Mutating a minibinder against quinone oxidoreductase

Target, quinone oxidoreductase: MATRQKLMRAVRVFEFGGPEVLKLQSDIAVPIPKDHQVLIKVHACGVNPVETYIRSGTYSKKPLLPYTPGSDVAGVIEAVGDNASAFKKGDRVFTSSTISGGYAEYALAADHTVYKLPEKLDFKQGAAIGIPYFTACRALIHSARVKAGESVLVHGASGGVGLAACQIARAYGLKVLGTAGTEEGQKIVLQNGAHEVFNHREVNYIDKIKKYVGEKELM

Starting binder, 93 residues: MIAFIVKLNGGIMIPFVPAINLADLDSLPGPAREEFEDRVRSFRELLESFAEDARSPEARRDLREALREMDERLANPPEDSILVFPVNYRPRQ

Folding the sequences together gives this model.
Amino acid sequence: MATRQKLMRAVRVFEFGGPEVLKLQSDIAVPIPKDHQVLIKVHACGVNPVETYIRSGTYSKKPLLPYTPGSDVAGVIEAVGDNASAFKKGDRVFTSSTISGGYAEYALAADHTVYKLPEKLDFKQGAAIGIPYFTACRALIHSARVKAGESVLVHGASGGVGLAACQIARAYGLKVLGTAGTEEGQKIVLQNGAHEVFNHREVNYIDKIKKYVGEKELM
Amino acid sequence: MIAFIVKLNGGIMIPFVPAINLADLDSLPGPAREEFEDRVRSFRELLESFAEDARSPEARRDLREALREMDERLANPPEDSILVFPVNYRPRQ
Repeated sequence: MATRQKLMRAVRVFEFGGPEVLKLQSDIAVPIPKDHQVLIKVHACGVNPVETYIRSGTYSKKPLLPYTPGSDVAGVIEAVGDNASAFKKGDRVFTSSTISGGYAEYALAADHTVYKLPEKLDFKQGAAIGIPYFTACRALIHSARVKAGESVLVHGASGGVGLAACQIARAYGLKVLGTAGTEEGQKIVLQNGAHEVFNHREVNYIDKIKKYVGEKELM
Repeated sequence: MIAFIVKLNGGIMIPFVPAINLADLDSLPGPAREEFEDRVRSFRELLESFAEDARSPEARRDLREALREMDERLANPPEDSILVFPVNYRPRQ
């Protein structure tokens, strides 16, 4: 019977406004996951520009007040709801959509929005590229349904979504082509999984891509 | 930011637009906005060139439709901006 409610530190917003409305409190109850929810012990939480829009009240979909900001979370499953059987305590996970907010020691998320964190990524990587990683994973795995041995071209690959796509595609055994607009971007894209990178600011970059694709006949 | 993903195996291309509200675009600093516009422009050029080389009328039509849908979505972004465009690309002989 006497279930002791655990408390945690969390950032709370009680009114829309500038950065001054962020309040750290240490007496917030740790949420209990229901049905299809999981409770994540937060190891890292990303900071996104959209969070500023939400806090200021200018985002079209406004949260109920008070709320805890932060949608990009990486951490370890602490507990699962009765019907969230895809996960178990100890799983390394990430999400870009929290129910209770990620600026807290623990965060709730719906199980269908949570993904196991690949072994090659640490928690900071998972949280820092949360939305880009989720976006790339949804595109490659769920939409395109890529299979090992296939080839992908990632255009504009030196940004967050692009780098995530290269990493995921390489981990799935794809052949990865990338483009970037600078020499520095090309180096980063090669370092993050691409087999070949083209500079989309070069005059003949499209012809180079076509030649490469045609010569390989892998496509 | 934005990246486009094209699956090349079997001649299928799948362009991808990240799931963000493009109202955020107006808040981007000048250099970030320029990079976004450059990525859109250069990708449009790539798809247009692939459409010119398309081996079948169906592939050309699909690539042209993908271009049109991309422009429409950039102008009127949905809540879910992930787009999948099944197109075939094979290089000309």

The site centers on the target strand S151–H155, which pairs with the binder's first strand through backbone hydrogen bonds. Binder helix 1 lies along target H200, R201, Y205, I206 and K210, while a binder loop reaches target T135, R138 and S143. The structures and the effect of every mutation are inferred from computation, not measured. Each round mutates the reference, meaning the best design so far.

Round 1. N9Y + F16S is predicted to impair binding. Binder N9, in a loop, hydrogen-bonds to target E150, while F16, on strand 2, has no consistent target contact. The mutant cannot be placed reliably, so its contacts are unknown. Losing the polar contact or removing bulk from strand 2 could be responsible.

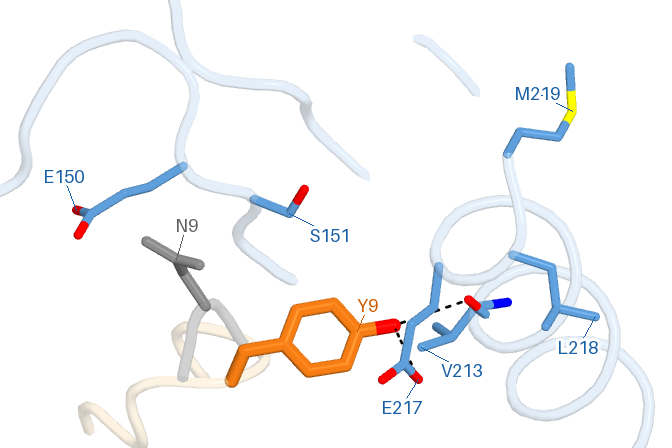
N9Y near target E150, S151 and L218, with the old side chain gray, the new one orange and target residues blue. Each close-up shows one of several predicted models, with close polar atoms joined by dashes; the text goes by what most predictions agree on, which may be fewer bonds.

Round 2. A3Y + F4S is computed to be strongly unfavorable. In the reference, binder A3 rests against target V161, and F4 on strand 1 both packs on target H155 and pairs with its backbone. No dependable pose emerges for the mutant. Tyrosine may crowd position 3, and serine offers little packing surface at 4.

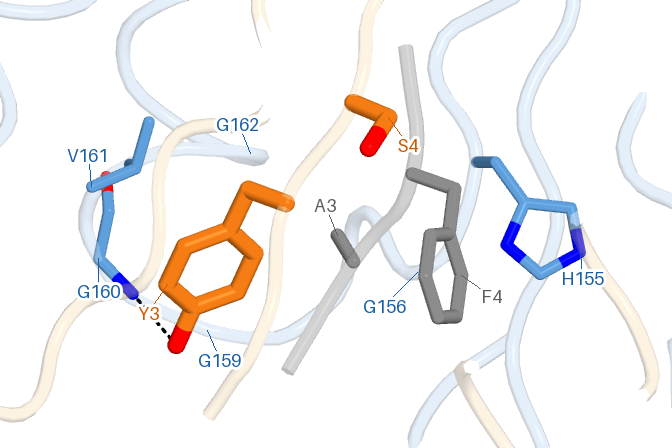
A3Y + F4S beside target H155, G156 and V161.

Round 3. For M1F + F4M, binding is predicted to be sharply impaired. Binder M1 only grazes target V161, whereas F4 belongs to the paired strand. The mutant's placement is again uncertain. Neither serine nor methionine supplies a ring at position 4, which suggests the ring matters, although both come with another mutation.

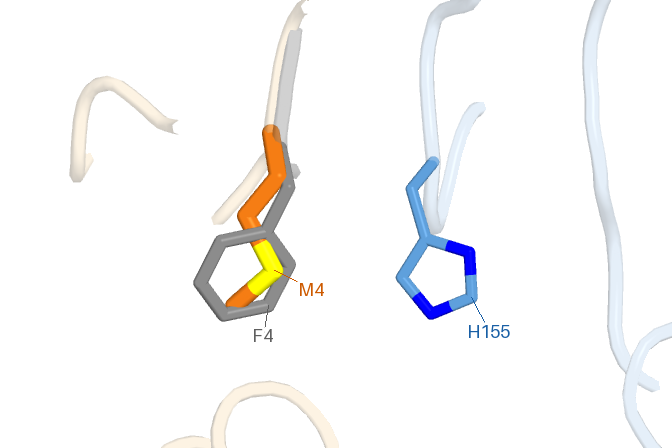
F4M next to target H155.

Round 4. F16L + R39N is computed to be favorable and becomes the reference. On binder helix 1, R39 packs on target G156 and bonds to its backbone; the shorter N39 hydrogen-bonds to target H200 instead. Binder D38 also gains packing on target R201, and a neutral neighbor may suit that positive residue better than another arginine. L16, like F16, makes no consistent contact.

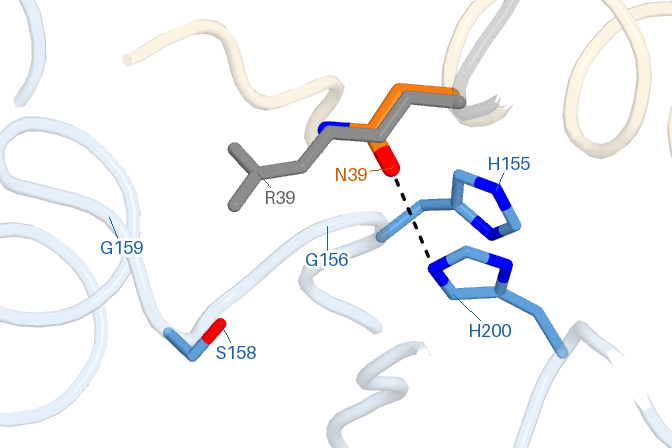
R39N among target H155, G156 and H200.

Round 5. A large impairment of binding is predicted for A3S + F43R + Q93M. Binder A3 and F43 pack on target V161 and H155 respectively, while Q93 has no regular partner. The mutant has no reliable pose. Putting polar or charged groups at two nonpolar contacts is a plausible cause.

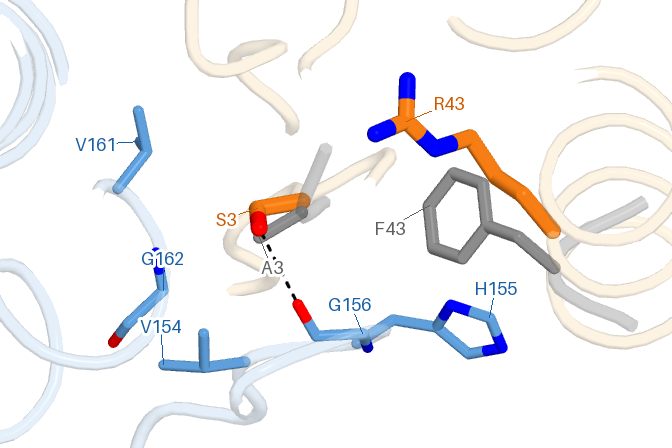
A3S + F43R near target H155 and V161.

Round 6. I20E + F43L + Y89W is computed to be unfavorable. Binder L43 keeps the packing and backbone hydrogen bond that F43 makes with target H155. Loop position 20 remains marginal, and W89 loses a faint touch on target K210. Elsewhere, packing is gained on target V152 but lost on V161, E150 and R201, so no single cause stands out.

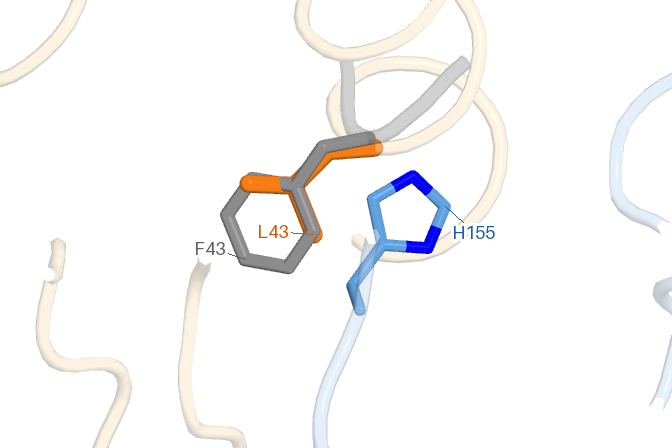
F43L against target H155.

Round 7. D24G + E35D + E45R is predicted to improve binding, and all three are carried forward. On binder helix 1, E35 only brushes target S158, but D35 forms a salt bridge with target R201. Binder R45 packs on target I206, which E45 hardly reaches, while G24 makes no consistent contact. The new helix contacts may outweigh the packing lost by binder F4 and L8. Binder N39 switches its hydrogen bond from target H200 to H155.

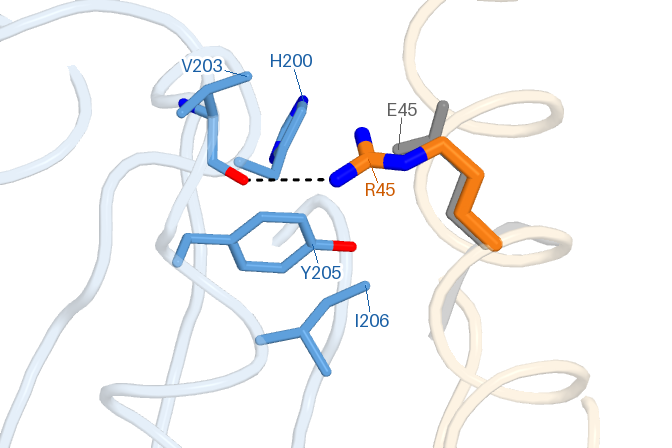
E45R near target Y205 and I206.

Round 8. The computed effect of M1L + I2E is unfavorable. Before and after, these N-terminal binder residues only skim the target around H155, G156 and V161. The contacts do not explain the result.

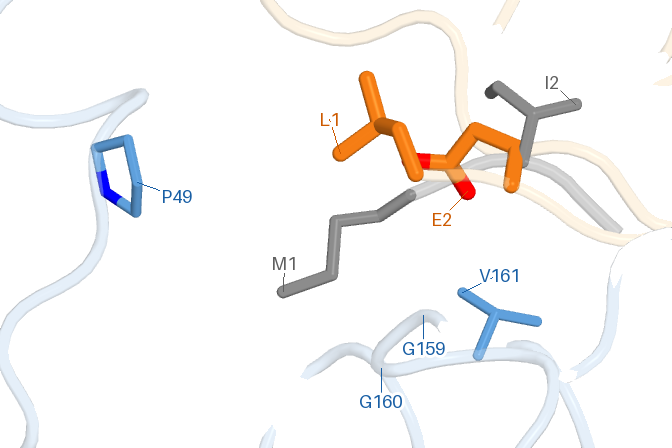
M1L + I2E beside target G159, G160 and V161.

Round 9. K7A + A19K + P29E is predicted to impair binding. Binder K7, on strand 1, forms a salt bridge with target E150 and bonds to the backbone of target A144. A7 does neither and only grazes its surroundings, while loop positions 19 and 29 make little or no contact. The pose shifts and binder A3 leaves target V161. Alanine may be too small to compensate with packing.

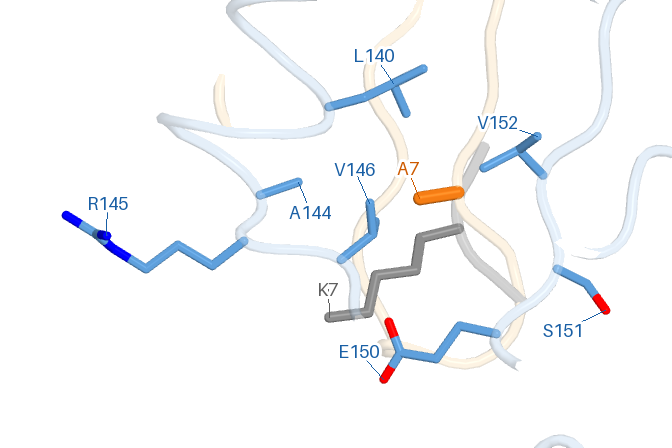
K7A near target A144, V146 and E150.

Round 10. V6I + K7S + S27D is computed to be unfavorable. Binder I6 keeps the backbone pairing with target L153 and adds packing on it, and position 27 remains without a partner. S7 loses both polar contacts of K7, the pose moves, and binder A3 again loses target V161. As with alanine, a short side chain may leave position 7 underfilled.

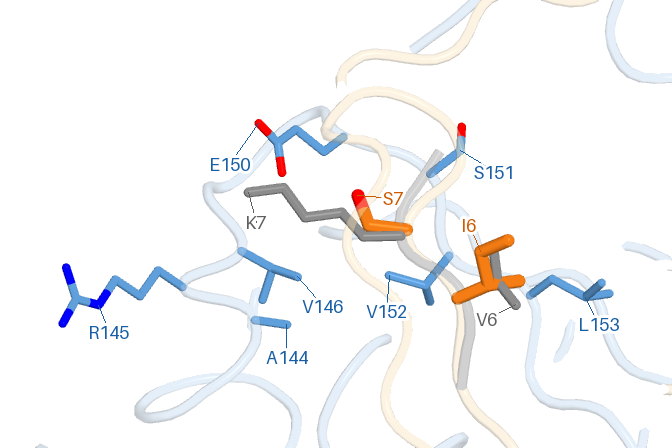
V6I + K7S along target E150, V152 and L153.

Round 11. Binding is predicted to improve with K7V + L8F + N9K, the new reference. Binder V7 gives up the lysine's polar contacts but packs on target A144 and V146. Binder K9, replacing an asparagine that by now only grazes target E150, takes over the salt bridge and bonds to the backbone of target A144 and R145. F8 keeps the pairing with target S151 and extends its packing to target V213, E217 and L218. Binder L16 now packs on target A139 and A144. Moving the charge appears to free position 7 for a nonpolar contact, though no mutation is tested alone.

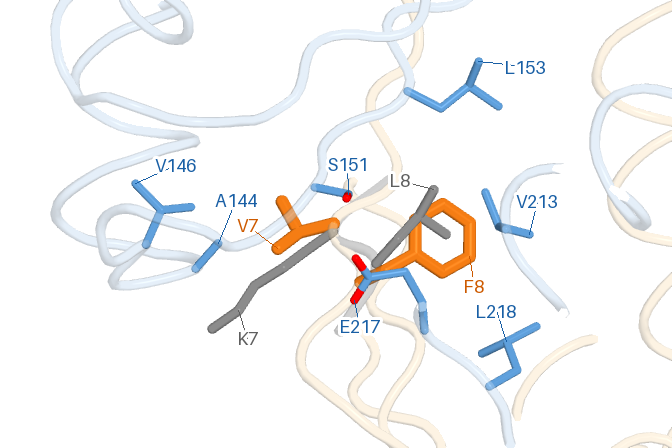
K7V + L8F among target A144, V146, S151, V213 and L218.

Round 12. S42T + F43K is computed to be highly unfavorable. Binder S42 packs and hydrogen-bonds at target H200 and Y205, and F43 packs on target H155. The mutant yields no trustworthy pose. Threonine's extra methyl may crowd a close fit, and lysine, like arginine in round 5, puts a charge in place of a ring.

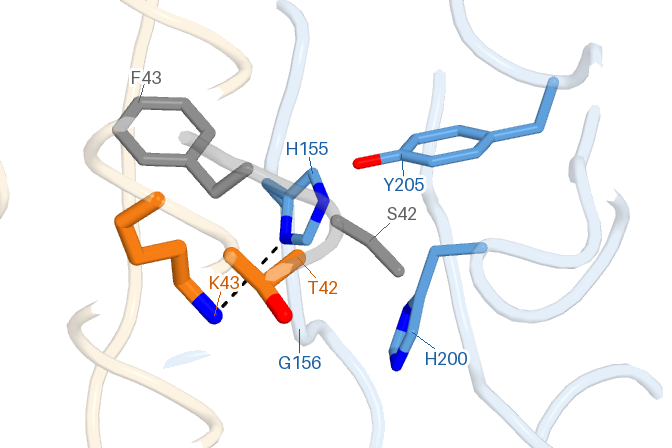
S42T + F43K near target H155, H200 and Y205.

Round 13. V6I + I14N + L16W is predicted to impair binding severely. Binder I6 again adds packing on target L153, but W16 loses the leucine's contacts with target A139 and A144, and the pose shifts. Tryptophan may be too large there. Position 14 has no consistent contact with either side chain, though asparagine could weaken the binder's own strand 2.

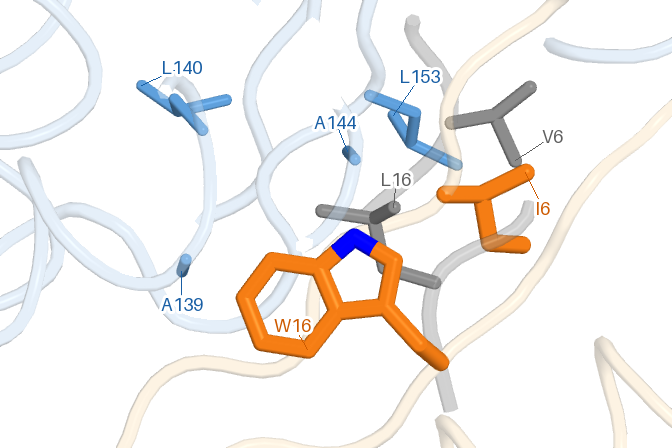
V6I + L16W near target A139, A144 and L153.

Round 14. M1A + F8K is computed to be strongly unfavorable. Binder A1 gains packing on target G159. K8 keeps the backbone pairing with target S151, but of the phenylalanine's packing partners it retains only target L218. The pose moves and binder I82 loses target R138 and A139. A charged side chain probably suits this largely nonpolar patch poorly.

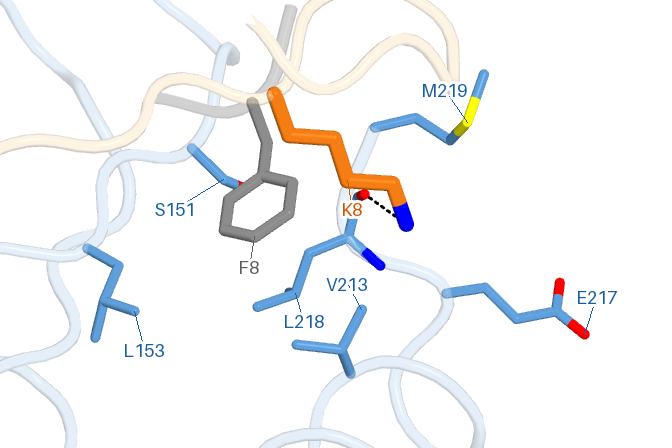
F8K among target S151, V213, E217 and L218.

Round 15. With V6I + I14N + D38E, a steep impairment of binding is predicted. Binder I6 packs on target L153, and N14 again lacks a partner. E38 trades the aspartate's salt bridge with target R201 for packing on it and a hydrogen bond to target H200. Binder D80 and I82 also lose target R138. The longer acid may misplace its charge, but I14N could contribute too.

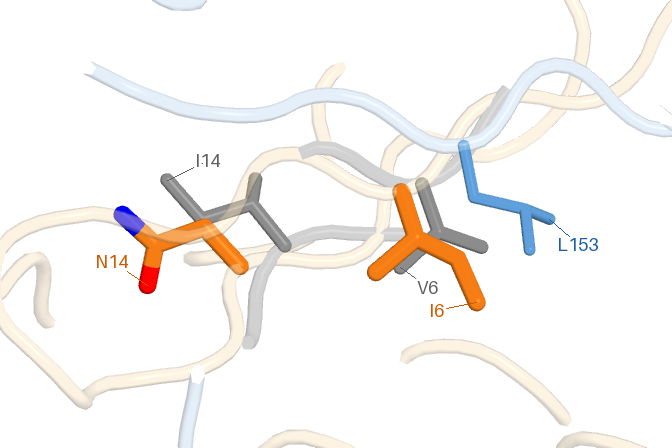
V6I + I14N, with target L153.

Round 16. I5V + K9Y + F43Y is computed to be unfavorable. Binder Y9 packs on target V146 and E150 but loses the lysine's salt bridge and hydrogen bonds, a likely cost. Position 5 remains a light contact, and Y43 still packs on target H155. The pose shifts, with binder V7 leaving target A144, and binder D80 and I82 leaving target R138.

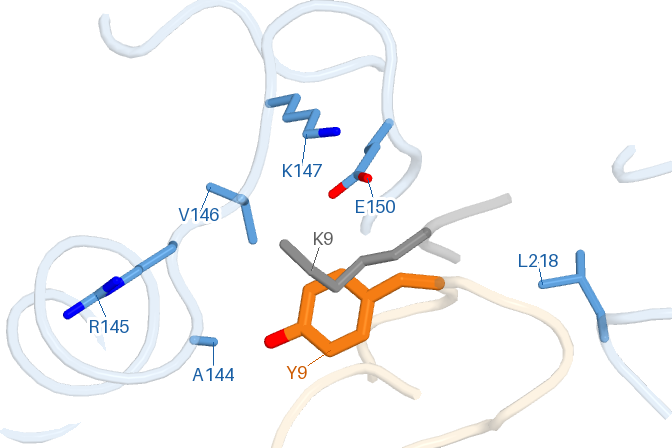
K9Y near target A144, R145, V146 and E150.

Round 17. V6I + A66V + I82M is predicted to improve binding and becomes the reference. Binder I6 adds packing on target L153, M82 keeps the isoleucine's contacts with target R138 and A139, and position 66, on helix 2, has no consistent target contact. Binder S49 stops packing on target I206. The extra packing at 6 may help, and the earlier losses with V6I may stem from its companion mutations.

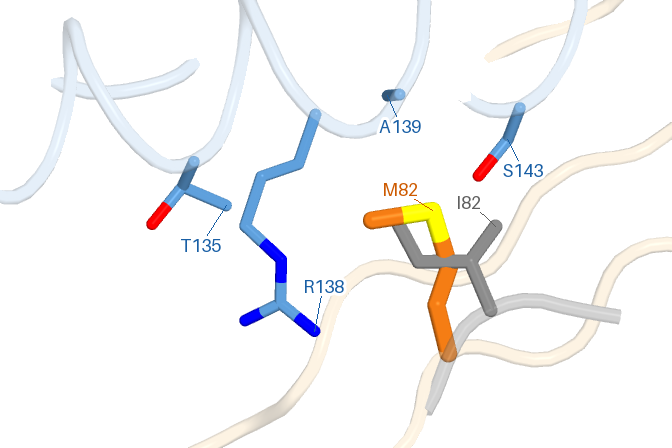
I82M beside target R138 and A139.

Round 18. I14N + G24A + D38E is computed to be very unfavorable. Binder E38 packs on target R201 but again lacks the salt bridge. N14 loses a faint contact with target A144, and position 24 has none before or after. All three designs with I14N fare much worse, perhaps through the binder's own fold, but two of them also carry D38E.

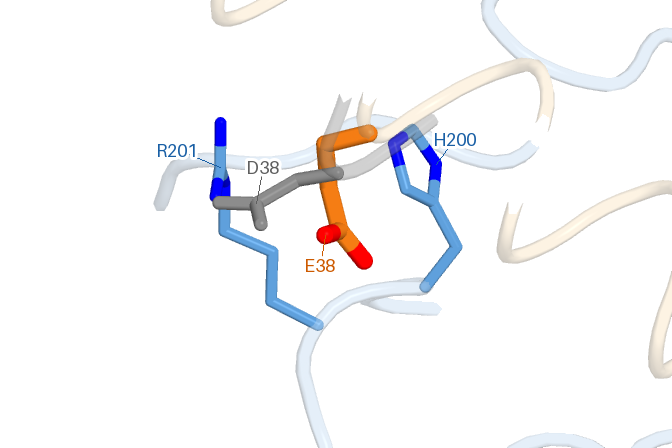
D38E near target H200 and R201.

The best design overall comes from round 17 and retains the mutations of rounds 4, 7 and 11. It has a confidently modelled interface and is predicted to bind far better than the starting binder.

Final binder: MIAFIIVFKGGIMIPLVPAINLAGLDSLPGPAREDFEDNVRSFRRLLESFAEDARSPEARRDLREVLREMDERLANPPEDSMLVFPVNYRPRQ

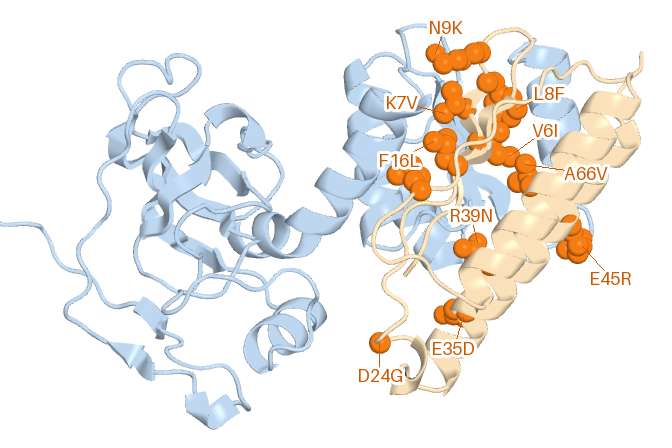
The final complex, with the target pale blue, the binder pale orange and side chains that differ from the start as orange spheres.

For this target, the predictions favor a binder strand that pairs with target S151–H155 and carries nonpolar side chains: F4, I6 against target L153, V7 against target A144 and V146, and F8 against target S151 and M219. Binder K9 supplies a positive charge for target E150, and the medium-sized L16 covers target A139 and A144.

On binder helix 1, they favor the short acids D35 and D38 for target R201, neutral N39 and aromatic F43 at target H155, and small S42 at target H200 and Y205. Binder R45 and L46 pack on target I206, D53 pairs with target K210, and M82 in the loop packs on target R138 and A139.

Since mutations always come in groups, the cautions are inferences. The predictions disfavor replacing the ring at binder position 4, bulk or polarity at 3, very small residues at 7, a positive charge at 8 or 43, tyrosine at 9, asparagine at 14, serine or tryptophan at 16, and a longer acid at 38.